Target, a UPF0175 family protein: MGTIDLPTGVYEALNVPEDEREDVVRRELAVALYREGILSVGKARELSGLSRREFHRLLGEREVDRHYTAAELDEDFEYARR

Starting nanobody (VHH): EVQLVESGGRLVRTGGSLRLSCAASGSTFSRFNLGWFRQAPGKEREVVALISYNGRTTWHADFVKGRFTISRDNAKNTVYLQMNSLKPEDTAVYYCAALDYRTLDEYWGQGTQVTVSS

A model of the two together, with the target as the first chain:
Amino acid sequence: MGTIDLPTGVYEALNVPEDEREDVVRRELAVALYREGILSVGKARELSGLSRREFHRLLGEREVDRHYTAAELDEDFEYARR
Amino acid sequence: EVQLVESGGRLVRTGGSLRLSCAASGSTFSRFNLGWFRQAPGKEREVVALISYNGRTTWHADFVKGRFTISRDNAKNTVYLQMNSLKPEDTAVYYCAALDYRTLDEYWGQGTQVTVSS
């Protein structure tokens, strides 16, 4: 398991309730790493902790361009049919 | 609200060509990944081809690769399936599907019949 520490001063400066800080950081990091092509959509979603529908909504809200692979396109259609 | 209407299905001879069209209602067409599916009698509906909302990525099933081509025209709110080198086993009802890439909500047309004679 990989870990990353935030400097305490940075962590305490986060302008969200403490019990939401980890979730907010995970979501924003997931969006950024996906946008930059560092993580696949699947790994970014895993990092975010969000459901598939929630993560796709988040990317849409953040106006993140979806650069589908053929496999990802097929997977989304398969998911929607469930 | 999304409505999808397929057209172009008809009887063609083996080796022939056919182009299916699917017109979508509304101004949200640019949010849709689009697809063509087919269902032959007694078989499950199967994916034929898919195209991403921005048109940059396509997927084609192995059984149609090299013969069928999906494309889209956002100005006309329309997705197409160009079908070449048709075979009797391509006989099916062909359905258009739209998937909103932001919500994963899925919409279906009513289908158009394609029949390929020997």

The site comprised two helical stretches of the target, Arg52 to Gly60 and Ala70 to Arg81, and the intervening loop bearing Arg66 and Tyr68. Numbering runs sequentially along each chain, not by an antibody scheme. All structures and rankings came from computation, and no affinity was measured. Each mutant was built on and compared with the reference, the best design up to that point.

The L50D swap changed the binder's CDR2 Leu50, which lay against target Leu73, Asp74 and Phe77. The mutant ranked worse. It could not be placed reliably on the target, probably because a carboxylate is ill suited to two hydrophobic neighbours and another acid.

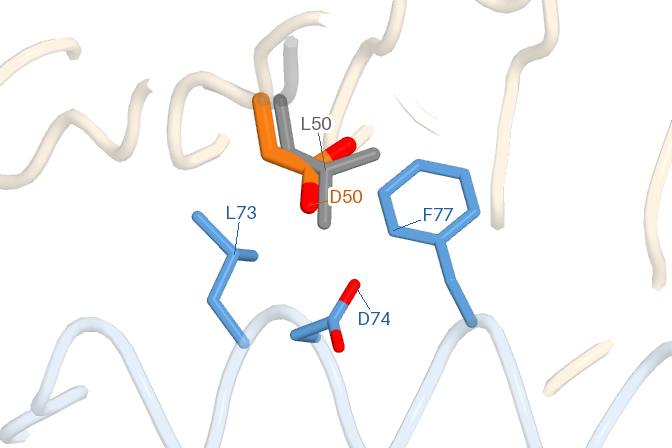
L50D with target Leu73, Asp74 and Phe77, showing the old side chain in gray, the new one in orange and target residues in blue. The close-ups each come from a single predicted structure, whose polar contacts are dashed; the discussion ignores those that don't recur across predictions.

In CDR3, L99K replaced a leucine that touched target Asp76 and Phe77. This was predicted to diminish binding, and the binding mode was left uncertain. Lysine might have paired with Asp76, but burying its charge beside Phe77 presumably cost more.

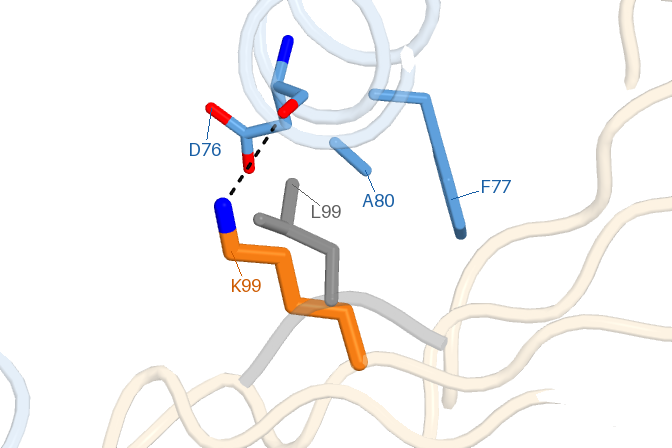
L99K with target Asp76, Phe77 and Ala80.

L50V shortened the side chain facing target Leu73, Asp74 and Phe77, while Y101F removed the hydroxyl from a CDR3 tyrosine resting on target Arg66 and Tyr68. Together they ranked worse. No dependable complex emerged, and the loss could have come from either swap.

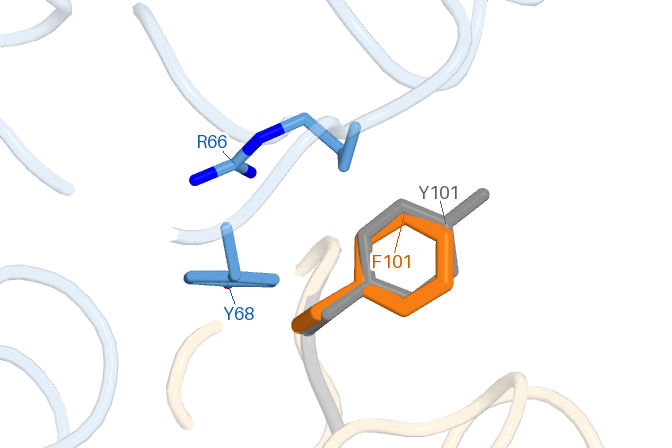
Y101F with target Arg66 and Tyr68.

N33W put tryptophan in CDR1, where Asn33 hydrogen-bonded to target Tyr68 and nestled among Tyr68, Leu73 and Phe77. The mutant ranked far worse, with no clear placement. The indole was probably too large for this space, and the asparagine's amide was gone.

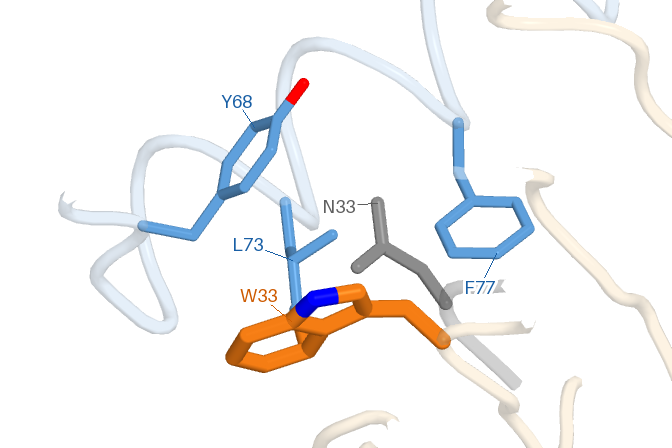
N33W with target Tyr68, Leu73 and Phe77.

L99M exchanged the leucine on target Asp76 and Phe77 for methionine. The ranking hardly moved, so the starting design remained the reference. Met99 kept both contacts and also reached target Ala80, suggesting that a flexible chain was acceptable here if it stayed nonpolar.

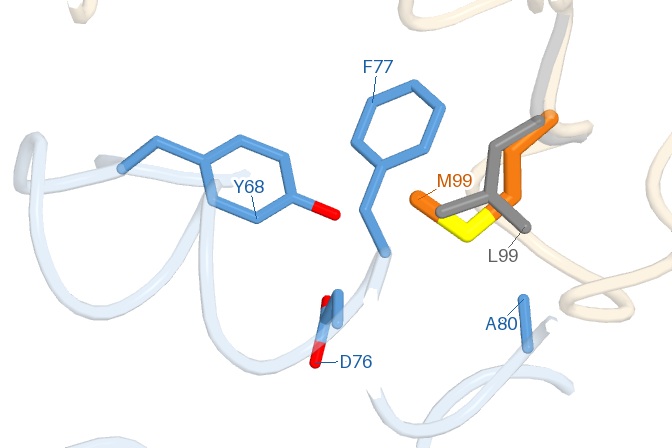
L99M with target Tyr68, Asp76, Phe77 and Ala80.

S52D and W59F came together in CDR2, where Ser52 touched target Tyr68 and Leu73, and Trp59 covered target Ala70 and Asp74. The pair was predicted to boost binding, and this mutant became the reference. Both new residues kept the old partners, and binder Tyr101 gained a backbone hydrogen bond to target Arg66. The binder may have settled more snugly against the target loop, though neither swap could be credited alone.

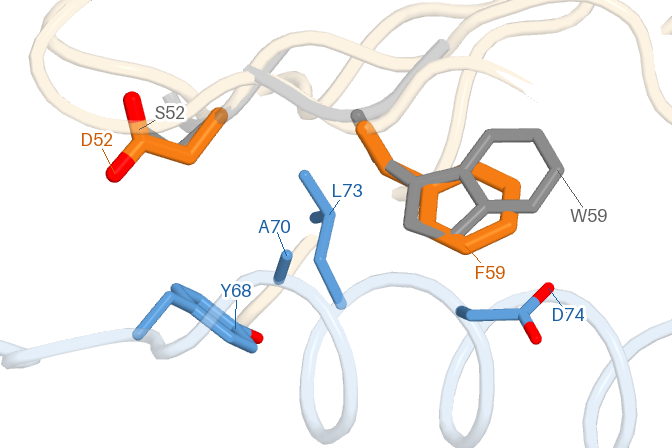
S52D and W59F with target Tyr68, Ala70, Leu73 and Asp74.

L34M altered a CDR1 leucine that only grazed target Phe77. It ranked better and was carried forward. Met34 was just as marginal to the interface, so the contacts did not explain the gain.

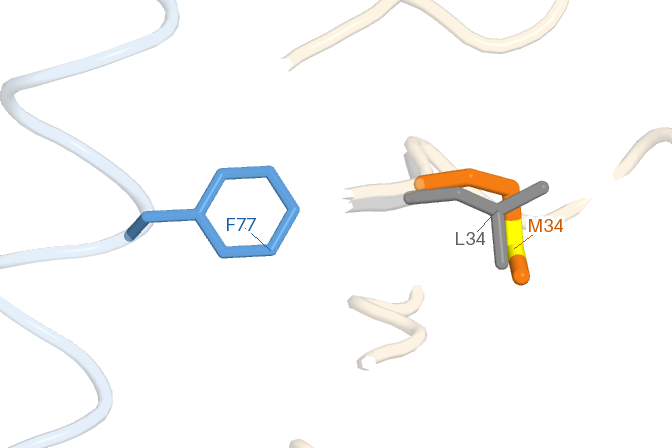
L34M with target Phe77.

D105K reversed the charge of CDR3 Asp105, which formed a salt bridge with target Arg53. Predicted binding diminished. Lys105 made only glancing contact with the arginine, as would be expected if attraction had given way to repulsion.

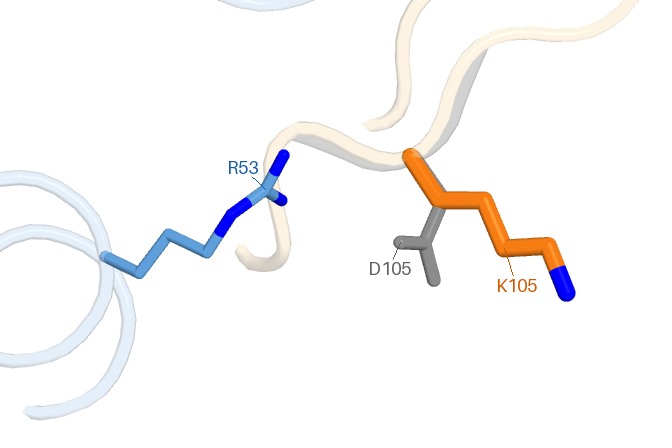
D105K with target Arg53.

N33W was then made in the updated reference, again replacing the asparagine that bonded to target Tyr68 and touched Leu73 and Phe77. It ranked far worse here too and gave no trustworthy complex. The swaps adopted in between had apparently made no room for tryptophan.

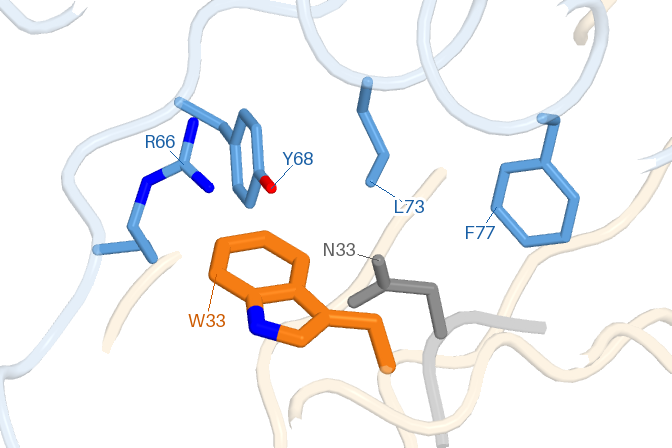
N33W with target Arg66, Tyr68, Leu73 and Phe77.

Y53K replaced CDR2 Tyr53, which in this reference hydrogen-bonded to target Asp65 and the Arg66 backbone while leaning on Arg66 and Tyr68. The swap was predicted to diminish binding sharply. Lys53 found no lasting partner, and binder Tyr101 lost its backbone bond to target Arg66. An aromatic ring can lie along an arginine, whereas lysine was probably repelled.

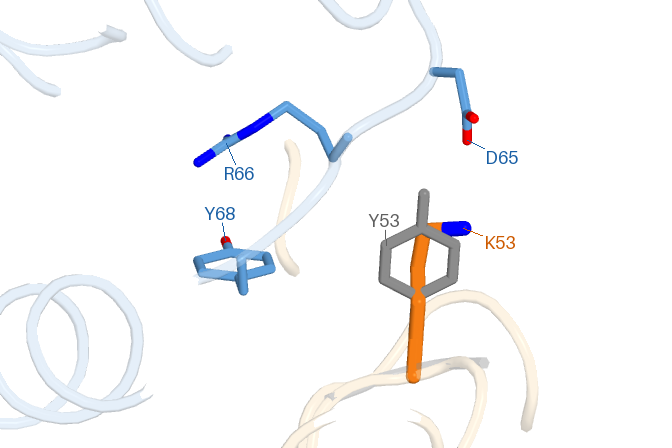
Y53K with target Asp65, Arg66 and Tyr68.

R102N changed CDR3 Arg102, which shared a main-chain hydrogen bond with target Arg57, touched target Gly60 and bonded to that glycine's backbone. The mutant ranked better and took over as the reference. Asn102 kept the Arg57 bond and the Gly60 contact but traded the Gly60 bond for one to target Arg66. Binder Tyr101 gained a backbone bond to target His56, while binder Tyr53 let go of target Asp65 and Tyr68. A short neutral amide plausibly suited this arginine-rich surface better than another positive charge.

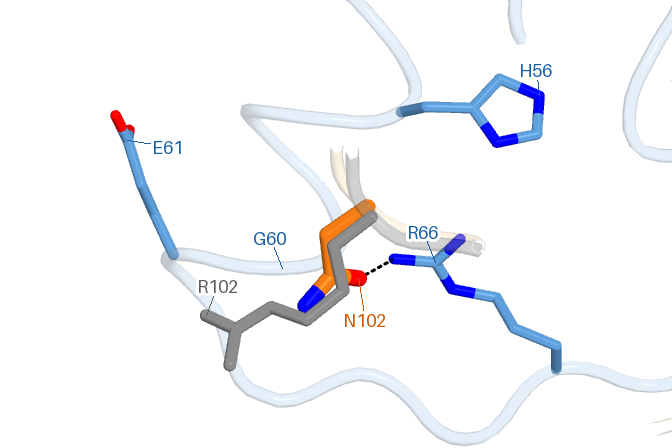
R102N with target His56, Gly60, Glu61 and Arg66.

D52P introduced proline where binder Asp52 met target Tyr68 and Leu73. Predicted binding was essentially unchanged, and the reference kept Asp52. Pro52 held both contacts, so an acid seemed dispensable here. Binder Asn54 gained a bond to the target's Arg66 backbone, perhaps compensating for binder Thr57, which lost its bond to the target's Tyr68 backbone and its contacts with Thr69 and Ala70.

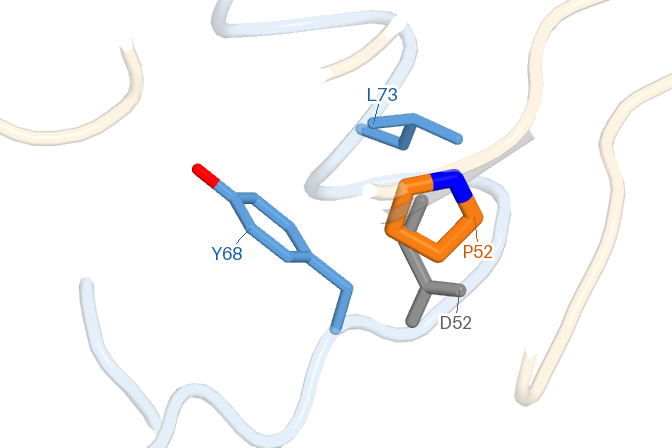
D52P with target Tyr68 and Leu73.

L99I and N102D were combined in CDR3, where Leu99 touched target Asp76 and Phe77, and Asn102 engaged target Arg57, Gly60 and Arg66. This combination ranked worse. Asp102 kept the Arg57 bond and formed a salt bridge with Arg66 but left Gly60, and Ile99 exchanged Asp76 for target Ala80. Binder Tyr101 and Leu104 also lost contact with target Tyr68 and Asp76, respectively. Looser packing may have outweighed the salt bridge, but the two swaps' effects could not be separated.

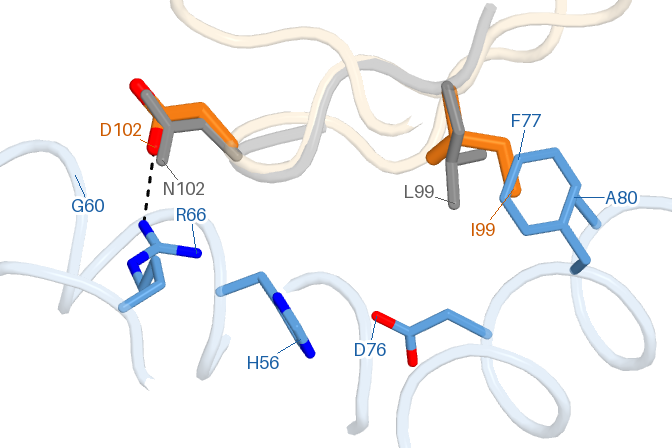
L99I and N102D with target His56, Gly60, Arg66, Asp76, Phe77 and Ala80.

With D52W, tryptophan replaced the binder aspartate beside target Tyr68 and Leu73. The result ranked far worse and had no well-defined binding mode. Since serine, aspartate and proline had all been accommodated, bulk was the likely cause.

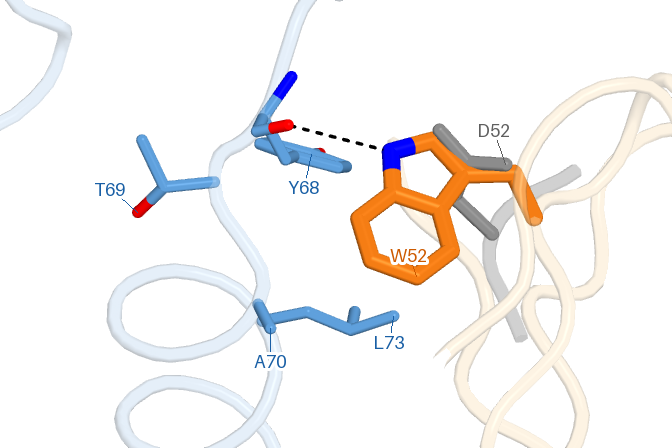
D52W with target Tyr68, Thr69, Ala70 and Leu73.

Y53K was repeated on the newer reference, where binder Tyr53 lay against target Arg66 and bonded to its backbone. Again, predicted binding diminished greatly. Lys53 made no persistent contact, and binder Asp52 came away from target Tyr68. The tyrosine thus appeared important even without its bond to target Asp65.

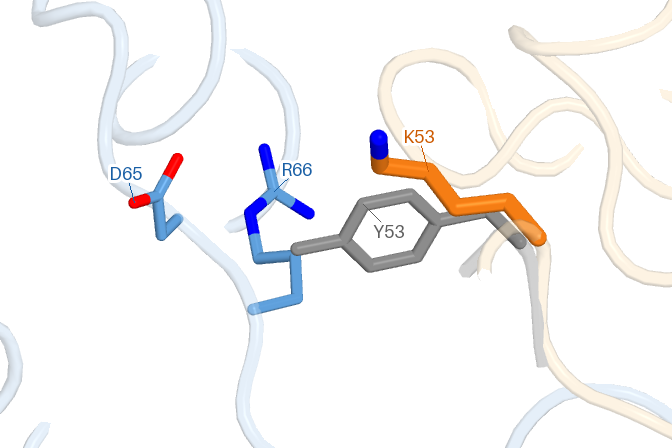
Y53K with target Asp65 and Arg66.

N33H and D52S changed two binder residues that touched target Tyr68 and Leu73, with Asn33 also bonding to Tyr68 and reaching target Phe77. The double mutant ranked worse. His33 kept its neighbours but not the hydrogen bond, and Ser52 merely brushed Leu73. Binder Thr57 and Tyr101 no longer rested on Tyr68, nor binder Leu104 on target Asp76. A looser fit around Tyr68 was a plausible cause, though either swap could have produced it.

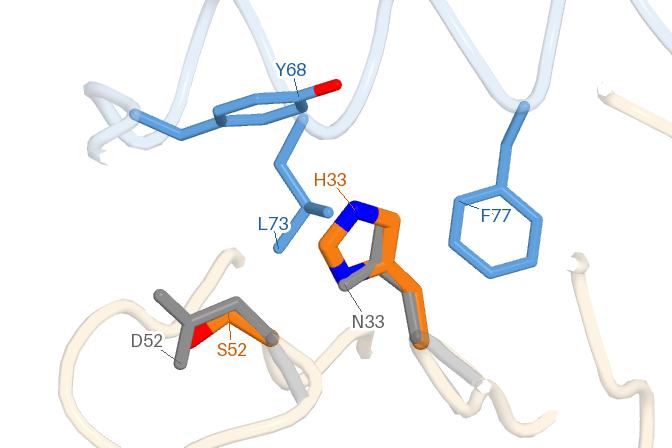
N33H and D52S with target Tyr68, Leu73 and Phe77.

The best design carried L34M, S52D, W59F and R102N, ranked far better than the start, and had a confidently predicted interface.

Its sequence: EVQLVESGGRLVRTGGSLRLSCAASGSTFSRFNMGWFRQAPGKEREVVALIDYNGRTTFHADFVKGRFTISRDNAKNTVYLQMNSLKPEDTAVYYCAALDYNTLDEYWGQGTQVTVSS

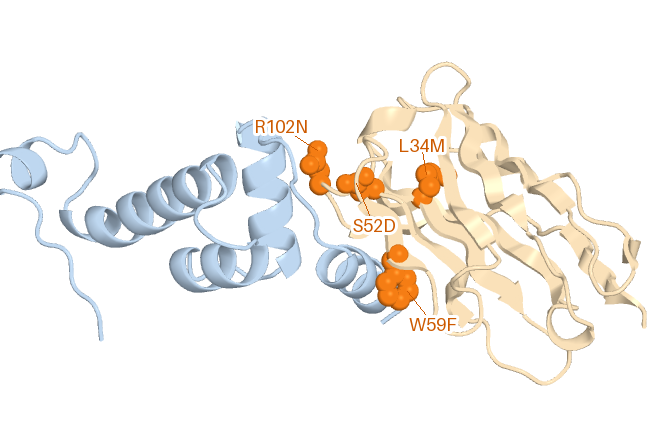
The whole final complex, with the target in pale blue, the binder in pale orange and the side chains changed from the start as orange spheres.

Overall, the predictions favored nonpolar binder residues against the target helix bearing Leu73 and Phe77: leucine at 50, and leucine or methionine at 99. Around target Arg66 and Tyr68, they favored a hydrogen-bonding asparagine at 33, a compact residue at 52, tyrosine at 53 and asparagine over arginine at 102. An acid at 105 suited target Arg53. Binder Met34 was preferred for no evident reason, and Phe59 was tested only alongside Asp52. Binder Tyr101 and the unvaried Phe37, Thr57, Thr103, Leu104, Glu106 and Trp108 completed the modelled interface. The predictions argued against tryptophan at 33 or 52, aspartate at 50, and lysine at 53, 99 or 105.